# Side-chain swaps in a minibinder against Taeniidae thioredoxin

This site on Taeniidae thioredoxin mixes nonpolar side chains, exposed loop backbone and a few charges. A binder must cover the nonpolar parts while compensating the polar groups for the water it displaces. All structures and outcomes here were model predictions, and experiments might show something different.

Target sequence: MSGEPSTTAVRHVDAEGLKRVLGDNRLVVINFCAPWCGPCRLLAPKVEQLAKQHQDIIFVKVDIDECEEVSAQYNVSALPTLIAVRNGHIVGRVVGASEADLQQMVNANRDQC

Starting binder, 63 residues: SAYDFVLDIYEKLFSPAQVFFHRRYRRLIAQGDDSEEVKALKRIIEIMDKITKIFDEIIDLLA

Structure prediction before any mutation:
Amino acid sequence: MSGEPSTTAVRHVDAEGLKRVLGDNRLVVINFCAPWCGPCRLLAPKVEQLAKQHQDIIFVKVDIDECEEVSAQYNVSALPTLIAVRNGHIVGRVVGASEADLQQMVNANRDQC
Amino acid sequence: SAYDFVLDIYEKLFSPAQVFFHRRYRRLIAQGDDSEEVKALKRIIEIMDKITKIFDEIIDLLA
Repeated sequence: MSGEPSTTAVRHVDAEGLKRVLGDNRLVVINFCAPWCGPCRLLAPKVEQLAKQHQDIIFVKVDIDECEEVSAQYNVSALPTLIAVRNGHIVGRVVGASEADLQQMVNANRDQC
Repeated sequence: SAYDFVLDIYEKLFSPAQVFFHRRYRRLIAQGDDSEEVKALKRIIEIMDKITKIFDEIIDLLA
């Protein structure tokens, strides 16, 4: 196969990569994290599962150490923070490593007319 | 539940402080700063990282 498959469905992006992803008309779920964040590690495999289950949704992760301006723009002050964006609008926000809250945010926002 | 309570404390109280100190440390290092503030921040971050491991242990016990 010509493409190298990623071992993860959640794509690690920088500020430019995030900008490109947000230009898509699909729901984008942004996982703000850092390598020193313990609960981020707990949540990461659950985010990956959701990304594999919902291929109509774009899941990305942003390291706040690499992308300070982006994290400030989204008012991220605690980790993990997951933000759902559609058509340039924040439609959901989960602070913390709650799989249940994440699932609920995804379910509530995946529907489009 | 006790699990939800402990995780909430981490996420609402500890994590914002951790984010603040890591951001300040990274900004100063990126500027080439090698002041006493940078040294103090490094020690604070190391201590907070150890506290995070304690939180992980408590969360595992409550899970």

The binder faced the target mainly with its first helix. Each design made swaps in the reference, meaning the best binder up to that point, and was compared with it.

## 1. Glu11→Ser

Scoring of Glu11→Ser placed its predicted binding far above the starting binder's. Glutamate, on the first helix, had lain against target Gly96 and hydrogen-bonded to the Ala97 backbone. Serine kept both interactions and added contact with target Pro39 and Ala97. Binder Leu7 also reached Ala97, and Tyr10 reached target Gly38 and Leu42. A small, uncharged side chain probably let the helix settle closer. This became the reference.

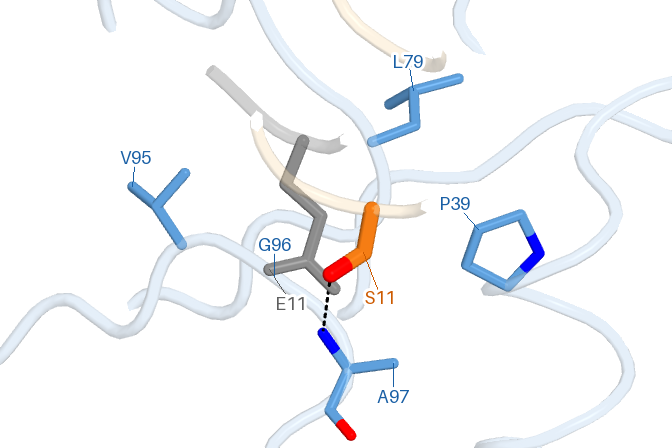
Glu11→Ser beside target Pro39, Gly96 and Ala97, with the old side chain gray, the new one orange and target residues blue. These views use one predicted model apiece and draw its polar contacts as dashes; only those that persist from model to model count as bonds in the text.

## 2. Pro16→Tyr + Gln18→Glu

Against the reference, Pro16→Tyr + Gln18→Glu likely lost heavily on binding. Proline had rested on target Ala78 and glutamine on target Trp36. The variant could not be placed reliably, so its contacts were unknown. A bulky ring in a tight space or a charge beside tryptophan could have been responsible.

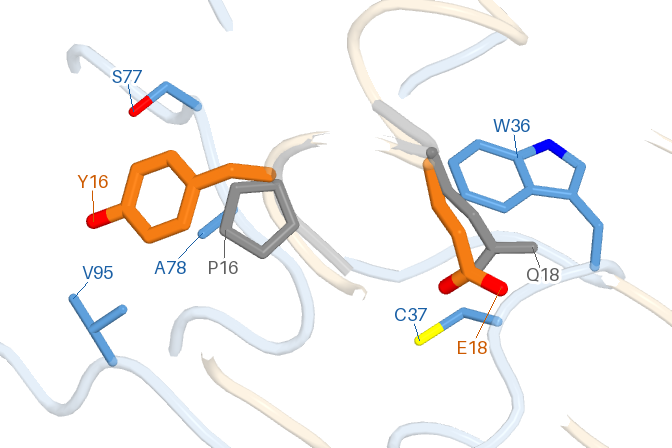
Pro16→Tyr + Gln18→Glu with target Trp36, Ser77 and Ala78.

## 3. Leu7→Phe + Ser15→Pro + Gln18→Asn + Thr52→Val

Once Leu7→Phe + Ser15→Pro + Gln18→Asn + Thr52→Val was introduced, the binder was predicted to be much weaker, and its placement was uncertain. Leu7 had touched target Ala97, Gln18 had met Trp36, and Thr52 on the second helix had only grazed the target. Ser15 had hydrogen-bonded to the target's Leu79 backbone. Proline has no hydroxyl and distorts helices, making it a plausible but unproven cause.

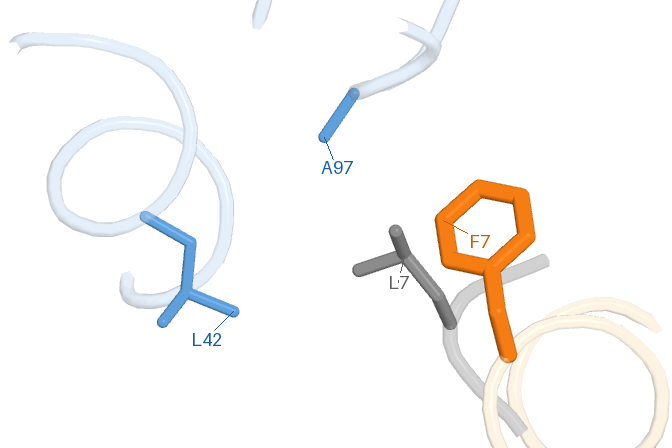
Leu7→Phe near target Leu42 and Ala97, with the variant laid onto the earlier design's pose.

## 4. Tyr10→Phe + Arg23→Leu

Scoring Tyr10→Phe + Arg23→Leu suggested poorer binding. Phenylalanine stayed on target Gly38 and Pro39 but lost Leu42. Arginine had hydrogen-bonded to target Ser71 and the Val76 backbone, whereas leucine only leaned on Ile64. Binder Gln18 gained a bond to the target's Trp36 backbone, evidently too little to compensate. The two swaps' effects could not be separated.

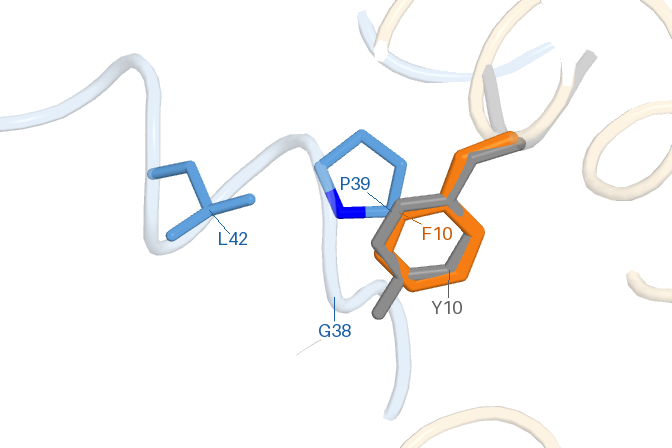
Tyr10→Phe with target Gly38, Pro39 and Leu42.

## 5. Leu7→Val + Gln18→Leu

Scoring of Leu7→Val + Gln18→Leu placed it about level with the reference in predicted binding. Valine met target Pro39 instead of Ala97, and leucine covered Trp36 as glutamine had. Binder Ser11 gained a bond to the target's Leu79 backbone but left Pro39, while Tyr10 lost Gly38 and Leu42. Gains and losses seemed to balance, and the reference stayed.

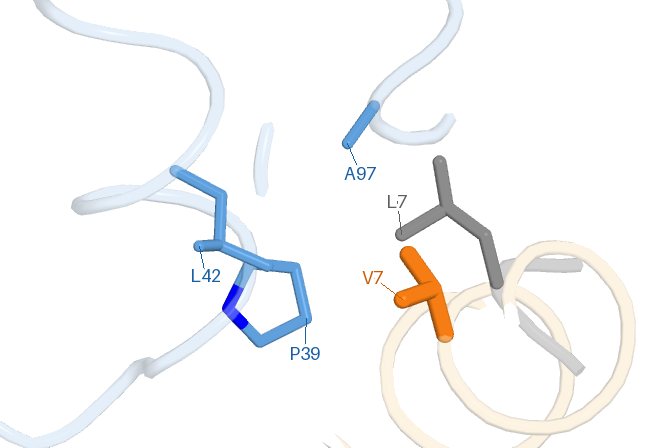
Leu7→Val with target Pro39, Leu42 and Ala97.

## 6. Ser15→Phe + Ile59→Tyr

Against the reference, Ser15→Phe + Ile59→Tyr likely bound far less well, and no dependable complex emerged. Phenylalanine could not replace serine's hydrogen bond to the target's Leu79 backbone and may not have fitted so near it. Tyrosine also added bulk on the second helix, where isoleucine had touched target Leu42.

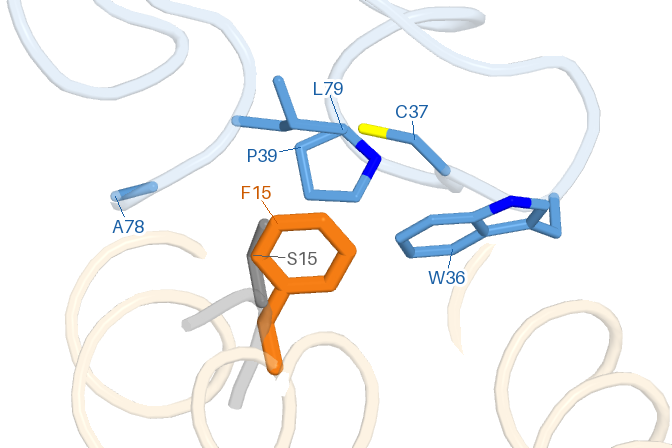
Ser15→Phe among target Trp36, Pro39, Ala78 and Leu79.

## 7. Ser11→Leu + Val19→Tyr

With Ser11→Leu + Val19→Tyr in place, the binder became weaker in the model. Leucine kept serine's neighbors but lost its bond to the target's Ala97 backbone. Valine had nestled among target Trp36, Ile64, Ser77, Ala78 and Leu79; tyrosine gave up Ala78 and bonded to the Val76 backbone. Binder Leu7, Tyr10 and Arg23 each lost contact as well, suggesting that the larger side chains had shifted the helix.

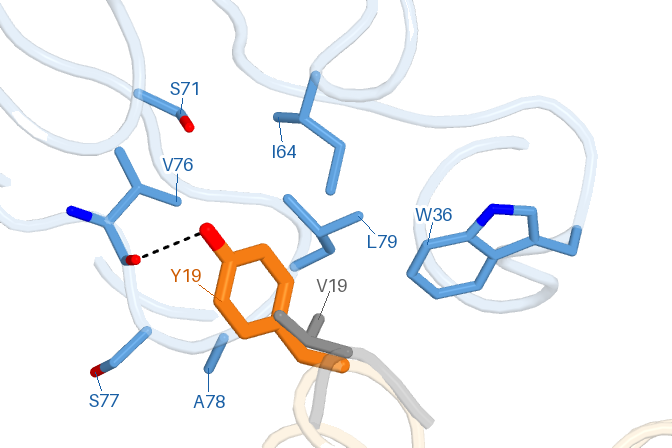
Val19→Tyr among target Trp36, Ile64, Val76 and Leu79.

## 8. Lys12→Glu + Ser15→Asp + Thr52→Leu + Ile59→Leu

Scoring Lys12→Glu + Ser15→Asp + Thr52→Leu + Ile59→Leu suggested much poorer binding, with no trustworthy geometry. Lys12 had touched target Gly96, Ile59 had met Leu42, and Thr52 had been peripheral. Aspartate put a charge where serine had bonded to the target's Leu79 backbone. Burying a carboxylate is costly, although the other swaps may have contributed.

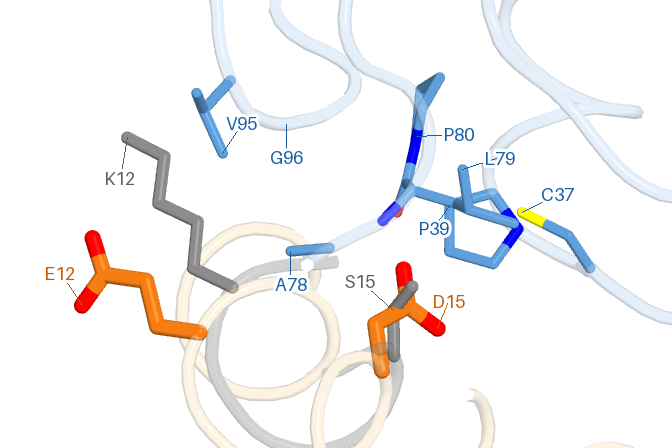
Ser15→Asp and Lys12→Glu near target Leu79, Val95 and Gly96.

## 9. Gln18→Met + Asp56→Trp

Scoring of Gln18→Met + Asp56→Trp put its expected binding below the reference's. Methionine kept the contact with target Trp36. On the second helix, tryptophan exchanged aspartate's salt bridge to target Arg41 for contact with Gly38 and Leu42. Binder Tyr10 lost those same two residues, and Leu7 moved off target Ala97, so the large ring may have displaced existing packing.

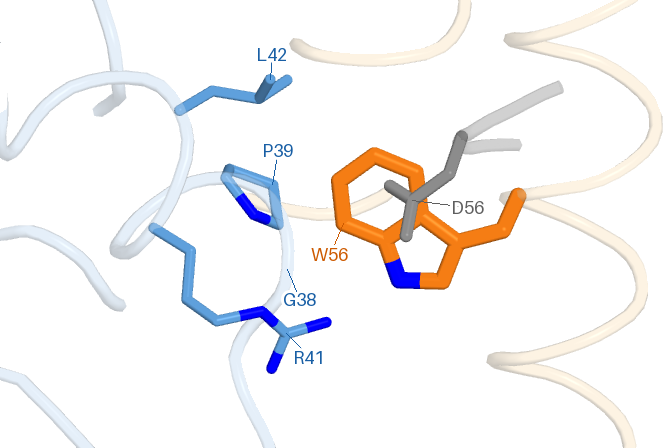
Asp56→Trp with target Gly38, Arg41 and Leu42.

## 10. Tyr10→Phe + Asp49→Glu

Against the reference, Tyr10→Phe + Asp49→Glu likely won on binding by a wide margin. Phenylalanine kept only target Pro39. Aspartate, on the second helix, had brushed target Trp36, and glutamate made no lasting contact. Binder Leu7, Ser15 and Pro16 gained contact with target Pro39, Leu79 and Ser77, respectively, but Ser11 lost its Ala97 bond and Val19 lost Ser77 and Ala78. These changes did not explain so large a gain. Both swaps were carried forward.

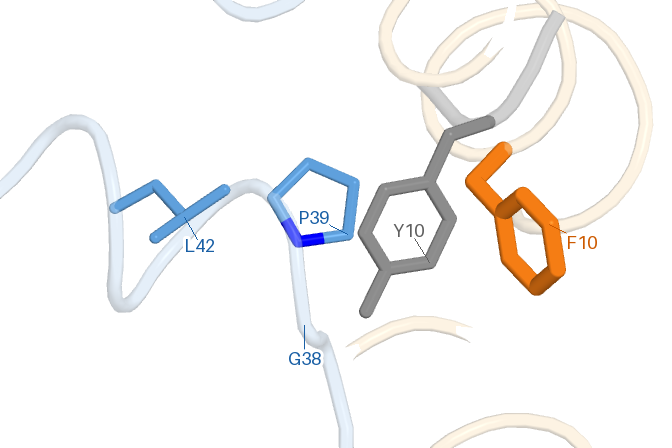
Tyr10→Phe beside target Gly38, Pro39 and Leu42.

## 11. Leu7→Tyr + Pro16→Val + Arg23→Gln + Arg26→Phe

Once Leu7→Tyr + Pro16→Val + Arg23→Gln + Arg26→Phe was introduced, predicted binding weakened sharply and the model could not settle on a position. Leu7 had covered target Pro39 and Ala97, and Pro16 had covered Ser77 and Ala78. Arg23 had bonded to target Ser71 and Val76, and Arg26 had paired with Asp65. Removing both positive charges beside this acidic patch may have hurt, as may either packing change.

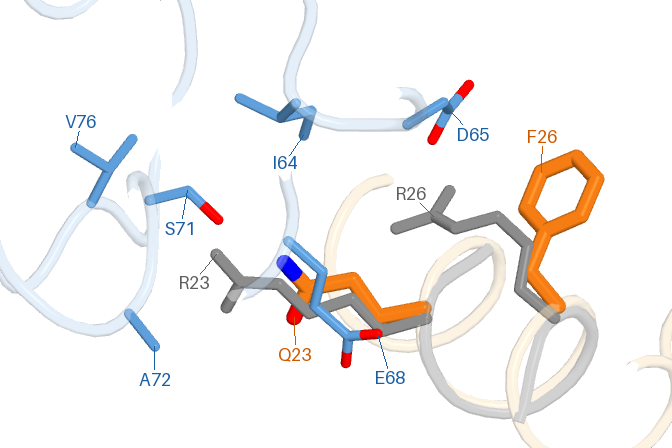
Arg23→Gln and Arg26→Phe near target Asp65, Glu68, Ser71 and Val76.

## 12. Ser11→Ala + Lys12→Pro

Scoring Ser11→Ala + Lys12→Pro suggested far poorer binding, without a credible bound arrangement. Both original residues had touched target Gly96, and serine also met Pro39. Alanine removed a hydroxyl, but proline was the likelier culprit because it interrupts a helix's backbone hydrogen bonding.

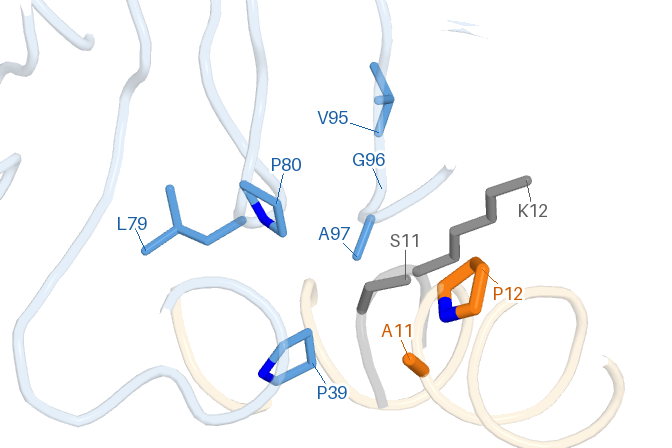
Ser11→Ala + Lys12→Pro near target Pro39, Val95 and Gly96.

## 13. Val19→Ile + Arg27→Phe

Scoring of Val19→Ile + Arg27→Phe left predicted binding roughly even with the reference, which was retained. Isoleucine added target Ser77 and Ala78 to valine's contacts. Phenylalanine gave up arginine's salt bridge with target Glu68, and binder His22 lost its hydrogen bond to Trp36. Extra packing may have offset the polar losses, or neither may have mattered much.

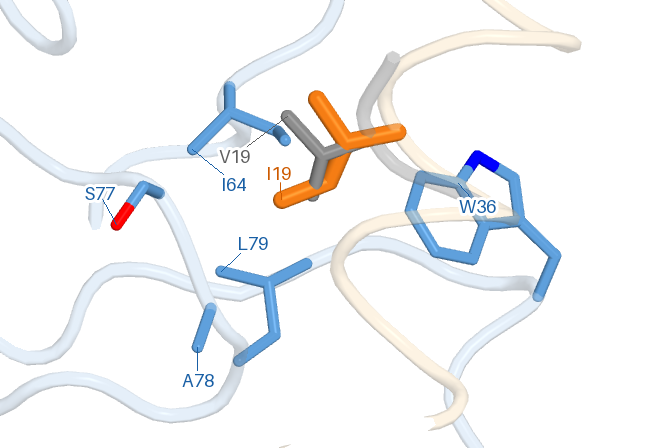
Val19→Ile among target Trp36, Ile64, Ser77, Ala78 and Leu79.

## 14. Ser15→Thr + Asp56→Leu

Against the reference, Ser15→Thr + Asp56→Leu likely won on binding. Threonine preserved the bond to the target's Leu79 backbone and also reached Pro39, as its extra methyl group would allow. Leucine traded the salt bridge with target Arg41 for contact with Gly38 and Leu42. Binder Ser11 also bonded to the Leu79 backbone, and Arg23 paired with target Glu68 while releasing Val76. Neither swap could be credited alone, and both entered the reference.

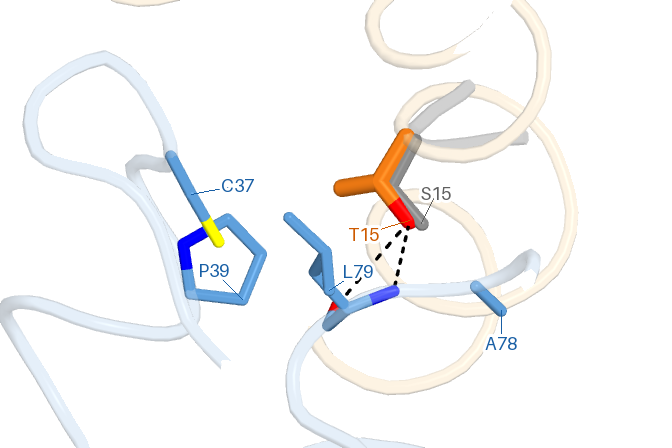
Ser15→Thr with target Cys37, Pro39, Ala78 and Leu79.

## 15. Phe10→Tyr + Ile45→Leu

After Phe10→Tyr + Ile45→Leu, the binder was computed to be weaker. Phenylalanine had only skimmed target Pro39, whereas tyrosine lay against it and Gly38 and bonded to the Gly38 backbone. Binder position 45 had no persistent target contact either way. However, binder His22 lost its bond to target Trp36, and Arg23 and Arg26 lost salt bridges to Glu68. These distant losses may have outweighed the local gain.

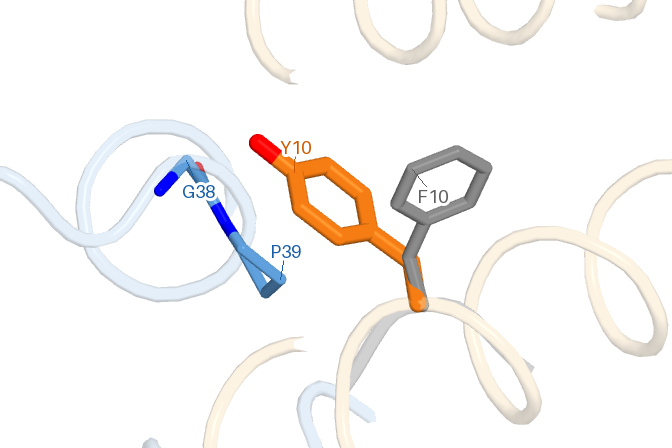
Phe10→Tyr with target Gly38 and Pro39.

## 16. Phe10→Tyr + Leu13→Glu + Arg23→Asn + Leu56→Asp

Scoring Phe10→Tyr + Leu13→Glu + Arg23→Asn + Leu56→Asp suggested better binding. Tyrosine again covered target Gly38 and Pro39, and aspartate restored the Arg41 salt bridge in place of leucine's packing. Asparagine still touched target Glu68 but lacked arginine's salt bridge and its bond to Ser71. Binder position 13 stayed off the interface, while Leu7 and Phe55 lost contact around target Pro39. The restored charge pair may have helped, but the contacts did not single out a cause. All four swaps were kept.

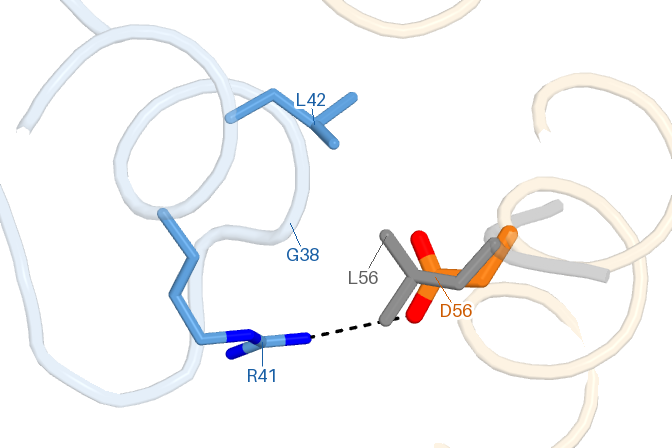
Leu56→Asp with target Gly38, Arg41 and Leu42.

## 17. Leu7→Ala + Val19→Ile

Scoring of Leu7→Ala + Val19→Ile placed its predicted binding below the reference's. Alanine no longer reached target Ala97. Isoleucine again added target Ser77 and Ala78, while binder Pro16 lost Ser77. Since isoleucine had appeared in a tie in design 13, shortening Leu7 was the likelier cause, though it was never tested alone.

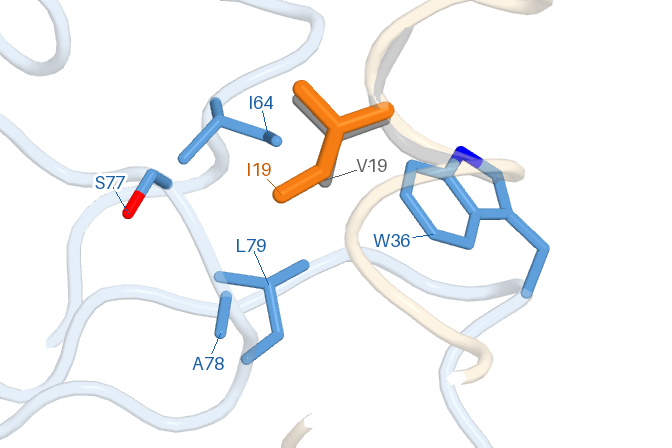
Val19→Ile beside target Trp36, Ile64, Ser77, Ala78 and Leu79.

## What the predictions favored

Design 16 was the best overall, with a confidently modelled interface and far better predicted binding than the start. It carried Glu11→Ser, Leu13→Glu, Ser15→Thr, Arg23→Asn and Asp49→Glu, with positions 10 and 56 back at their original residues.

Final binder: SAYDFVLDIYSKEFTPAQVFFHNRYRRLIAQGDDSEEVKALKRIIEIMEKITKIFDEIIDLLA

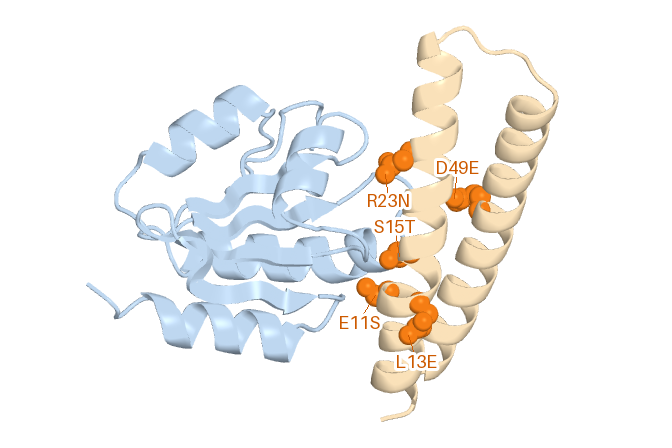
The final complex, with the target pale blue, the binder pale orange and side chains that differ from the start as orange spheres.

The predictions favored small hydroxyl-bearing residues at binder positions 11 and 15, close to target Pro39 and bonded to the Leu79 backbone. Ser11 had the firmest support, as the only swap tested alone. Around these, moderate nonpolar side chains fitted: Leu7 at target Ala97, Pro16 at Ser77 and Ala78, and Val19 among Trp36, Ile64 and Leu79. Binder His22 and Gln18 also covered Trp36, with leucine apparently tolerated at 18. Position 10 held a ring near target Pro39, with no consistent preference between tyrosine and phenylalanine.

At the edges, the best design matched charges: binder Arg26 with target Asp65 and Glu68, Arg27 with Glu68, and Asp56 with Arg41. The latter two pairs could each be lost in a design that tied or improved, and position 23 did not require arginine.

The changes to avoid, all inferred from combined swaps, were new prolines in the first helix, bulk or negative charge at position 15, large side chains at 11, aromatic rings at 7, 16 or 19, and shortening Leu7 to alanine.